# Designing a minibinder for sulfur carrier protein ThiS

Target, ThiS from Natrialbaceae: MEITVYGPLRAATGSKTVGLEFAGDTVADAIDAFADAYPRAEQYLYDDRGAIRASVRVTVDGERAELEAPISDDASLALMPAVQGGSREGERTGERACERSARSRV

Starting binder: PSPRERLQALKEYTASVLQRLMNILFELGEKHGEGEEYKRLMDIIDEYHYMATKSEDYEEVLRIKEFAEAVLKELQQ

All structures and binding outcomes here are computed, and none has been measured.

## Round 1

Would you expect Q19N+E27L+D46T to help the starting binder engage the target?

Prediction: No, it should greatly hinder engagement. Originally, binder Q19 rests against target V83, and binder E27 forms a salt bridge with target R57. Binder D46 contacts target Y6, hydrogen-bonds to the G7 backbone and pairs with R10 and K16. The variant cannot be placed reliably, perhaps because it removes two acids facing basic residues. The starting binder remains the best design so far.

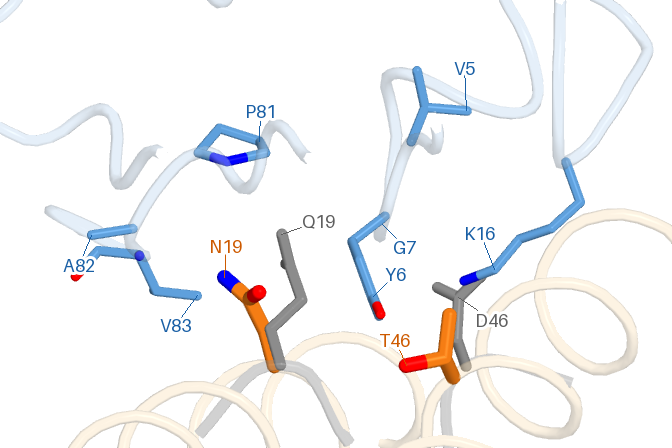
D46T and Q19N near target Y6, K16 and V83, with old side chains gray, new ones orange and target residues blue. Only one of the repeated predictions is pictured each time, with dashes for its possible hydrogen bonds; some don't hold up in repeat predictions, and the text doesn't count them.

## Round 2

Up, down or flat: how does Q19T+F26Q+D43E affect binding?

Prediction: Down. Binder T19 and E43 keep their predecessors' contacts, so suspicion falls on position 26, in helix 1. Phenylalanine there spans target R57, T59, R64 and M80, whereas the polar glutamine retains only R57. Binder E30 also stops packing against target R64, although binder M42 gains contact with target Y6.

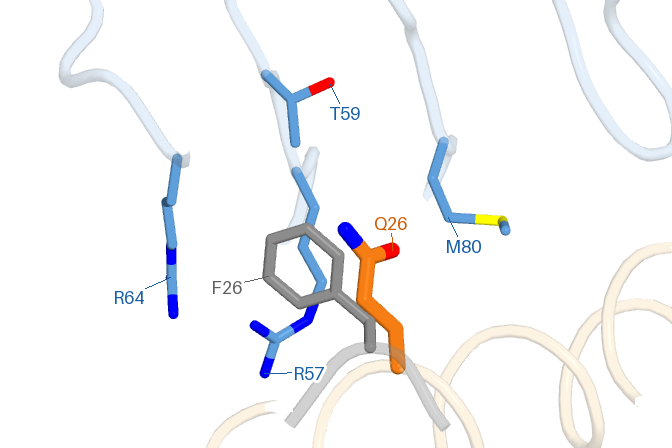
F26Q beside target R57, T59, R64 and M80.

## Round 3

Relative to the best design so far, is N23I+D43R a tighter or a looser binder?

Prediction: Much looser. Binder N23 only grazes the target, but D43, in helix 2, hydrogen-bonds to target Y6 and pairs with target K16. Arginine would put a positive charge near that lysine. Repulsion is a plausible cause, though the variant has no dependable bound structure to inspect.

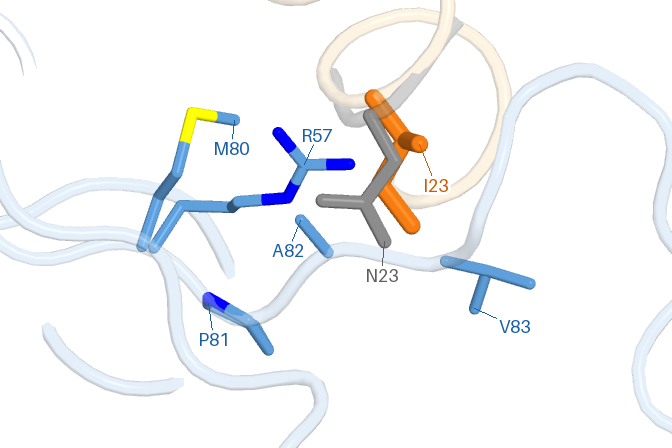
N23I near target R57, M80, P81 and V83.

## Round 4

Is binding preserved, improved or reduced following N23H?

Prediction: Greatly improved. Where asparagine skims the surface from binder helix 1, histidine settles against target M80 and V83 and hydrogen-bonds to the backbone of target P81. Its ring offers both a flat face and polar nitrogens, which seems to suit a patch mixing nonpolar side chains with accessible backbone. N23H is carried forward.

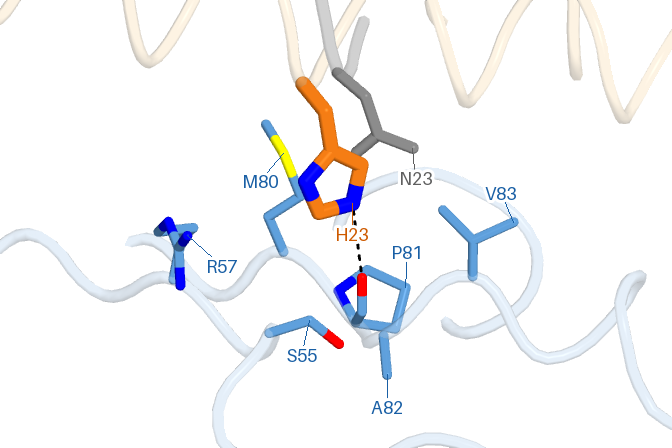
N23H beside target M80, P81 and V83.

## Round 5

Would you expect E47V+K65L to help this binder engage the target?

Prediction: No, it should hinder engagement. Valine cannot replace the salt bridge from binder E47 to target R10, and binder D46 loses its bridge to the same arginine. Binder position 65, in helix 3, makes no lasting target contact with either side chain, so the missing charge pairs are the likelier cause.

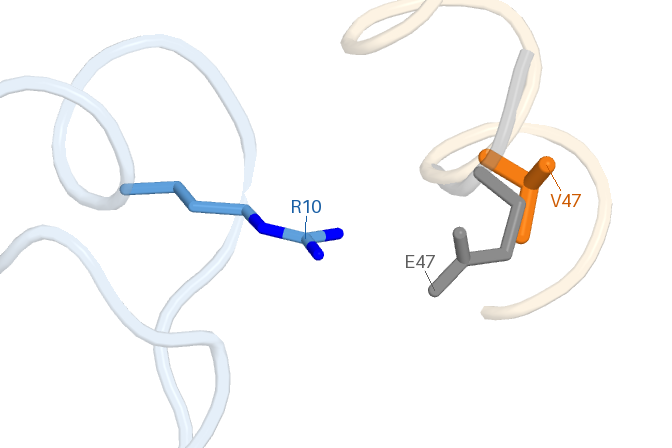
E47V beside target R10.

## Round 6

Does binding go up, go down or stay flat with A9Y+K39Y?

Prediction: Down. Binder position 9 stays out of contact. Binder K39 only brushes target Y6, while the new Y39 reaches target T59 and G62. However, the binder shifts and its M22 loses target M80, suggesting that the bulky ring makes its contacts at the expense of existing packing.

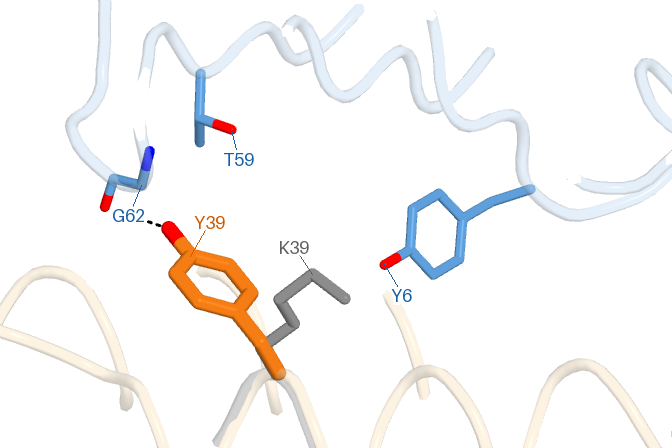
K39Y near target Y6, T59 and G62.

## Round 7

Does Y13Q+E27Q bind more tightly or more loosely than the best design so far?

Prediction: More loosely. Binder E27 pairs with target R57 and R64 at this stage. Glutamine, similar in size but neutral, holds neither, and the binder moves on the target. Charge probably matters here, although Y13Q could contribute indirectly despite having no stable target contact before or after.

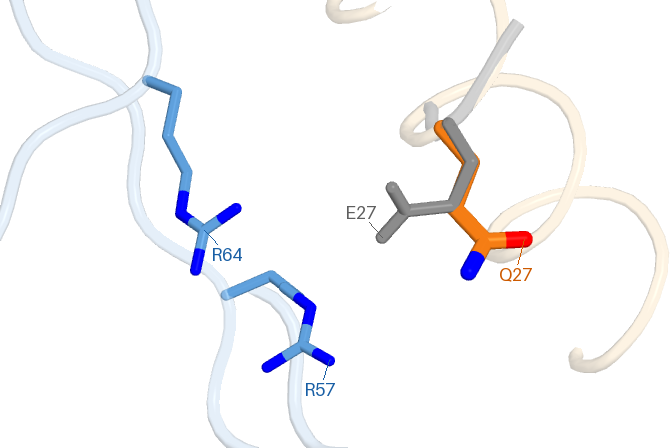
E27Q beside target R57 and R64.

## Round 8

Does K39M+M42I preserve, improve or reduce binding?

Prediction: It improves binding. Both positions lie in binder helix 2 and previously make only glancing contact. Now M39 lies against target Y6, and I42 against target Y6 and M80. A flexible nonpolar chain and a branched one appear to cover these strand residues better, though their separate contributions are unknown. Both mutations are carried forward alongside N23H.

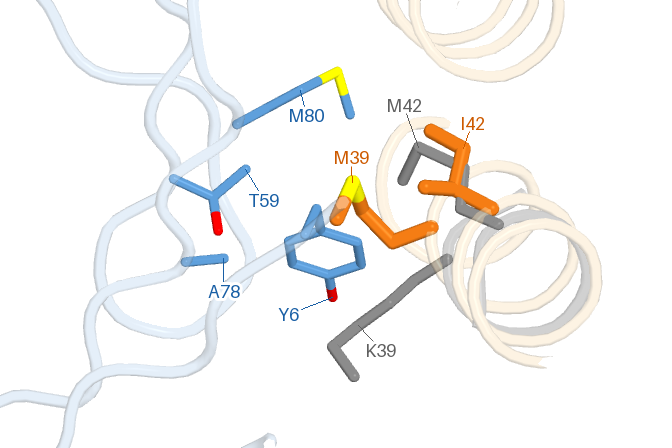
K39M and M42I near target Y6 and M80.

## Round 9

Should F26L+M39V+E47D help the binder engage ThiS?

Prediction: No, it should hinder engagement severely. Binder L26 keeps target R57 and M80 but gives up T59 and R64. Binder V39 scarcely reaches target Y6, and binder D43 also loses its packing there. Since binder D47 still pairs with target R10, the two smaller nonpolar side chains are the likelier problem.

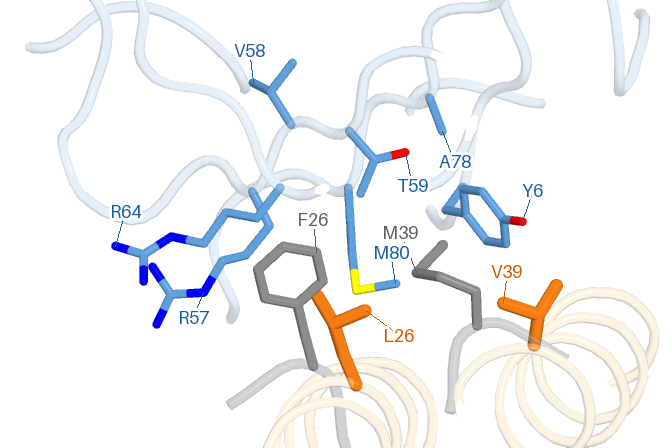
F26L and M39V near target Y6, R57, T59, R64 and M80.

## Round 10

Up, down or flat: what does F26Q alone do to binding?

Prediction: Sharply down. The binder's phenyl ring lies across target R57, T59, R64 and M80. Glutamine merely brushes three of them, and the binder changes position. This single mutation shows the importance of F26, probably as a broad surface for the methionine, threonine and arginine side chains to rest against.

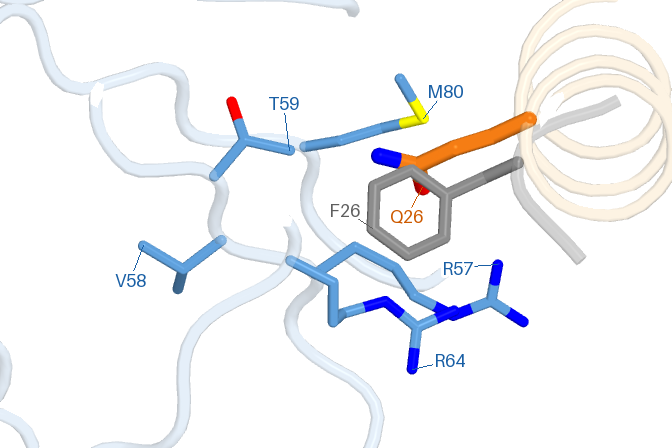
F26Q among target R57, V58, T59, R64 and M80.

## Round 11

Is H23N+H49Y a tighter or a looser binder than the best design so far?

Prediction: Looser. Binder N23 keeps target V83 and gains a hydrogen bond to target R57, but lacks histidine's contacts with M80 and the P81 backbone. Neighboring binder M22 loses target Y6 and M80. Binder Y49 covers target G7 and P8 just as H49 does, which points toward position 23.

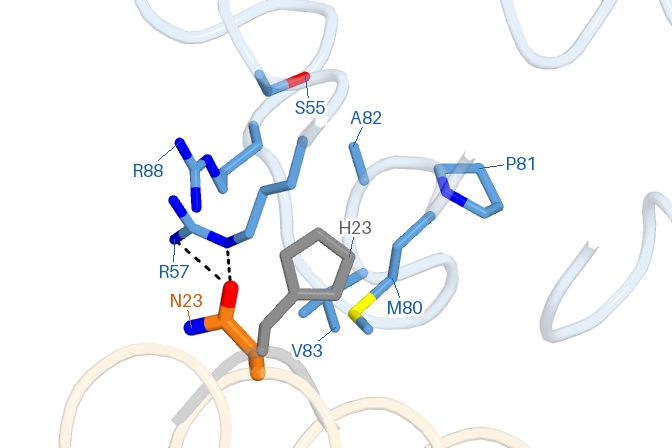
H23N near target R57, M80, P81 and V83.

## Round 12

Is binding preserved, improved or reduced following H23N alone?

Prediction: Greatly reduced. Asparagine retains only target V83, the binder shifts, and its M22 again loses target Y6 and M80. Histidine therefore seems to help seat its neighbor as well as itself. The milder loss in round 11 suggests that H49Y partly compensates, though the contacts at position 49 do not show how.

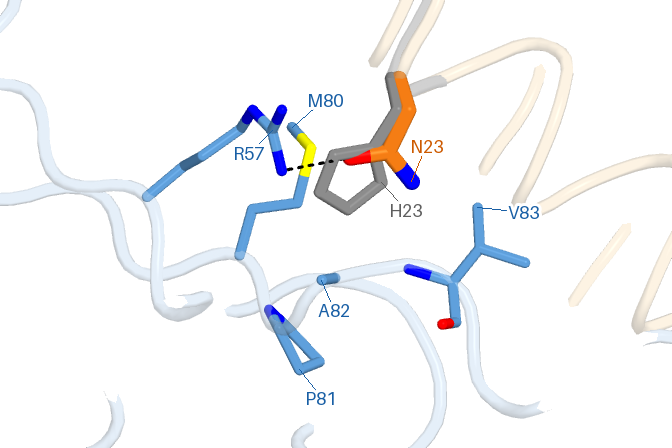
H23N beside target M80, P81, A82 and V83.

## Round 13

Would you expect E27V+D46L to help engagement?

Prediction: No, it should hinder it greatly. Nonpolar side chains cannot reproduce the salt bridges from binder E27 to target R57 or from binder D46 to target R10 and K16, nor the hydrogen bond to target G7. As in round 1, which also removes both acids, no reliable bound arrangement emerges. Neither round separates their effects.

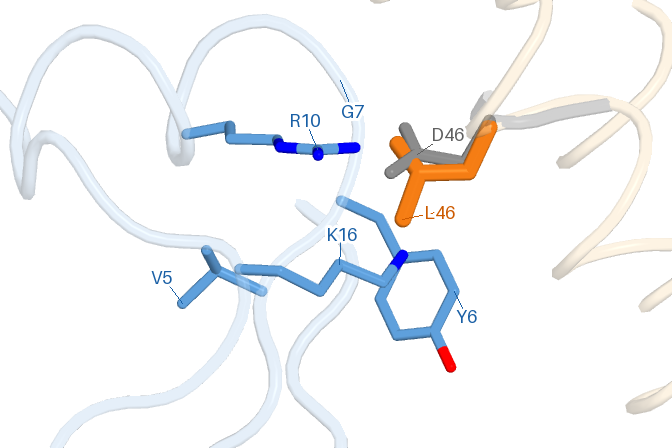
D46L near target Y6, G7, R10 and K16.

## Round 14

Does Q19L+L21I+G35M send binding up or down, or leave it flat?

Prediction: Up. Binder Q19 contacts target P8 at this stage, whereas L19 meets target P81 and V83, a nonpolar loop patch that plausibly suits leucine. Binder M35 reaches target T59 where glycine offers no side chain, and binder F26 gains target V58. Binder position 21 remains out of contact. No single mutation can be credited, and all three are carried forward.

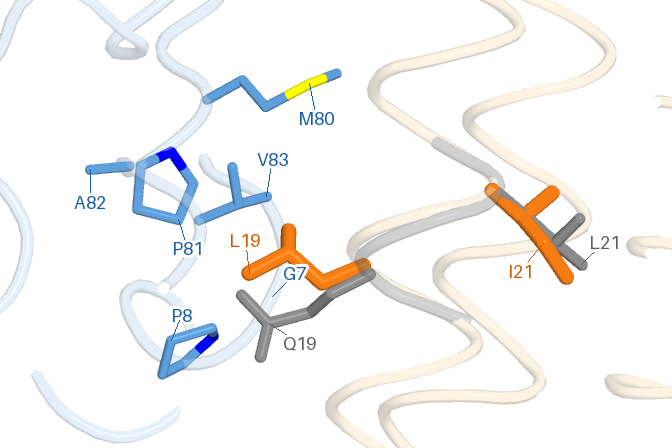
Q19L and L21I shown with target P8, P81 and V83.

## Round 15

Compared with the best design so far, is M22H+I42F tighter or looser?

Prediction: Much looser. Both binder positions still touch target Y6 and M80, and the losses appear elsewhere. Binder M39 and D43 stop packing against target Y6, and binder E27 loses its bridge to target R57. Two rigid rings, one of them polar, may fit poorly into a space that methionine and isoleucine already fill.

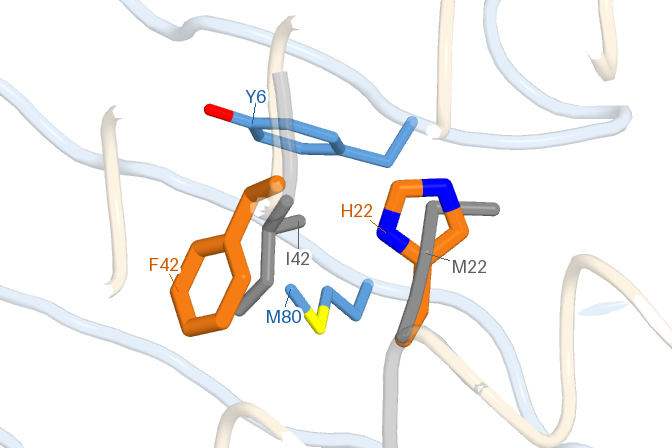
M22H and I42F beside target Y6 and M80.

## Round 16

Is binding preserved, improved or reduced following E36K+E47D?

Prediction: Roughly preserved. Binder K36 touches target G62, which E36 does not, while binder H23 loses a hydrogen bond it has by now formed with the target S55 backbone. These changes may offset each other. Binder D47 maintains the bridge to target R10, suggesting that either acid serves. Neither mutation is kept.

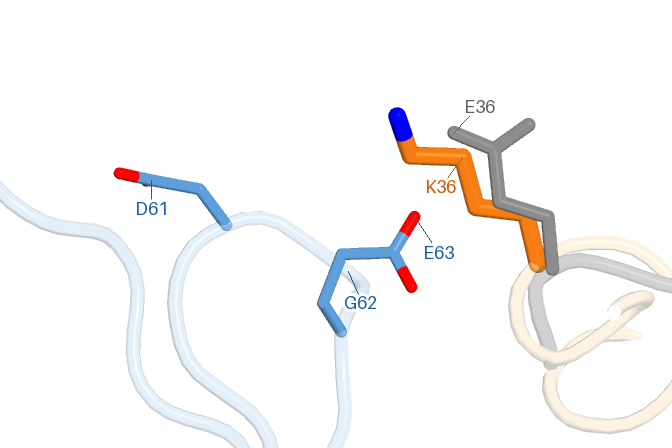
E36K near target D61, G62 and E63.

## What the predictions favor

The best design overall comes from round 14. It carries Q19L+L21I+N23H+G35M+K39M+M42I and is predicted to bind far better than the starting binder.

Final sequence: PSPRERLQALKEYTASVLLRIMHILFELGEKHGEMEEYMRLIDIIDEYHYMATKSEDYEEVLRIKEFAEAVLKELQQ

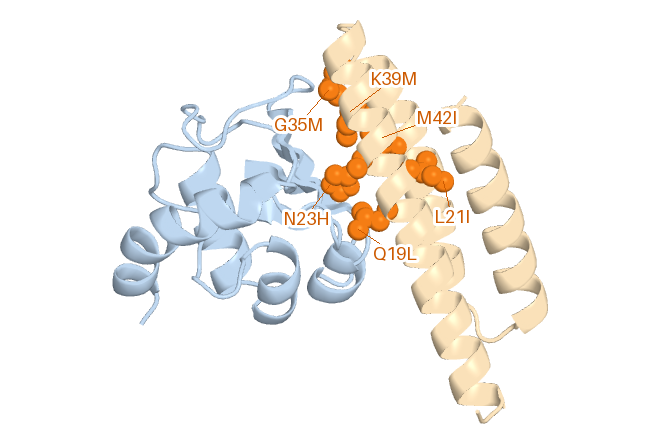
The final complex, with the target pale blue, the binder pale orange and side chains that differ from the start as orange spheres.

The predictions favor a closely fitted, mostly nonpolar center built from binder helices 1 and 2. Aromatic F26 spans target R57, V58, T59, R64 and M80, while binder H23 combines packing with hydrogen bonds to the target backbone. Medium-sized nonpolar residues at binder positions 22, 39 and 42 cover target Y6 and M80, and binder L19 and M35 extend the contact surface.

Around this center, the predictions favor acids: binder E27 and E30 for target R57 and R64, and binder D43, D46 and either E47 or D47 for target R10 and K16. They disfavor neutralizing or reversing the charges at binder positions 27, 43, 46 and 47, replacing the rings at 23 and 26 with smaller side chains, and crowding rings into 22, 39 and 42, although only the effects at 23 and 26 are isolated by single mutations.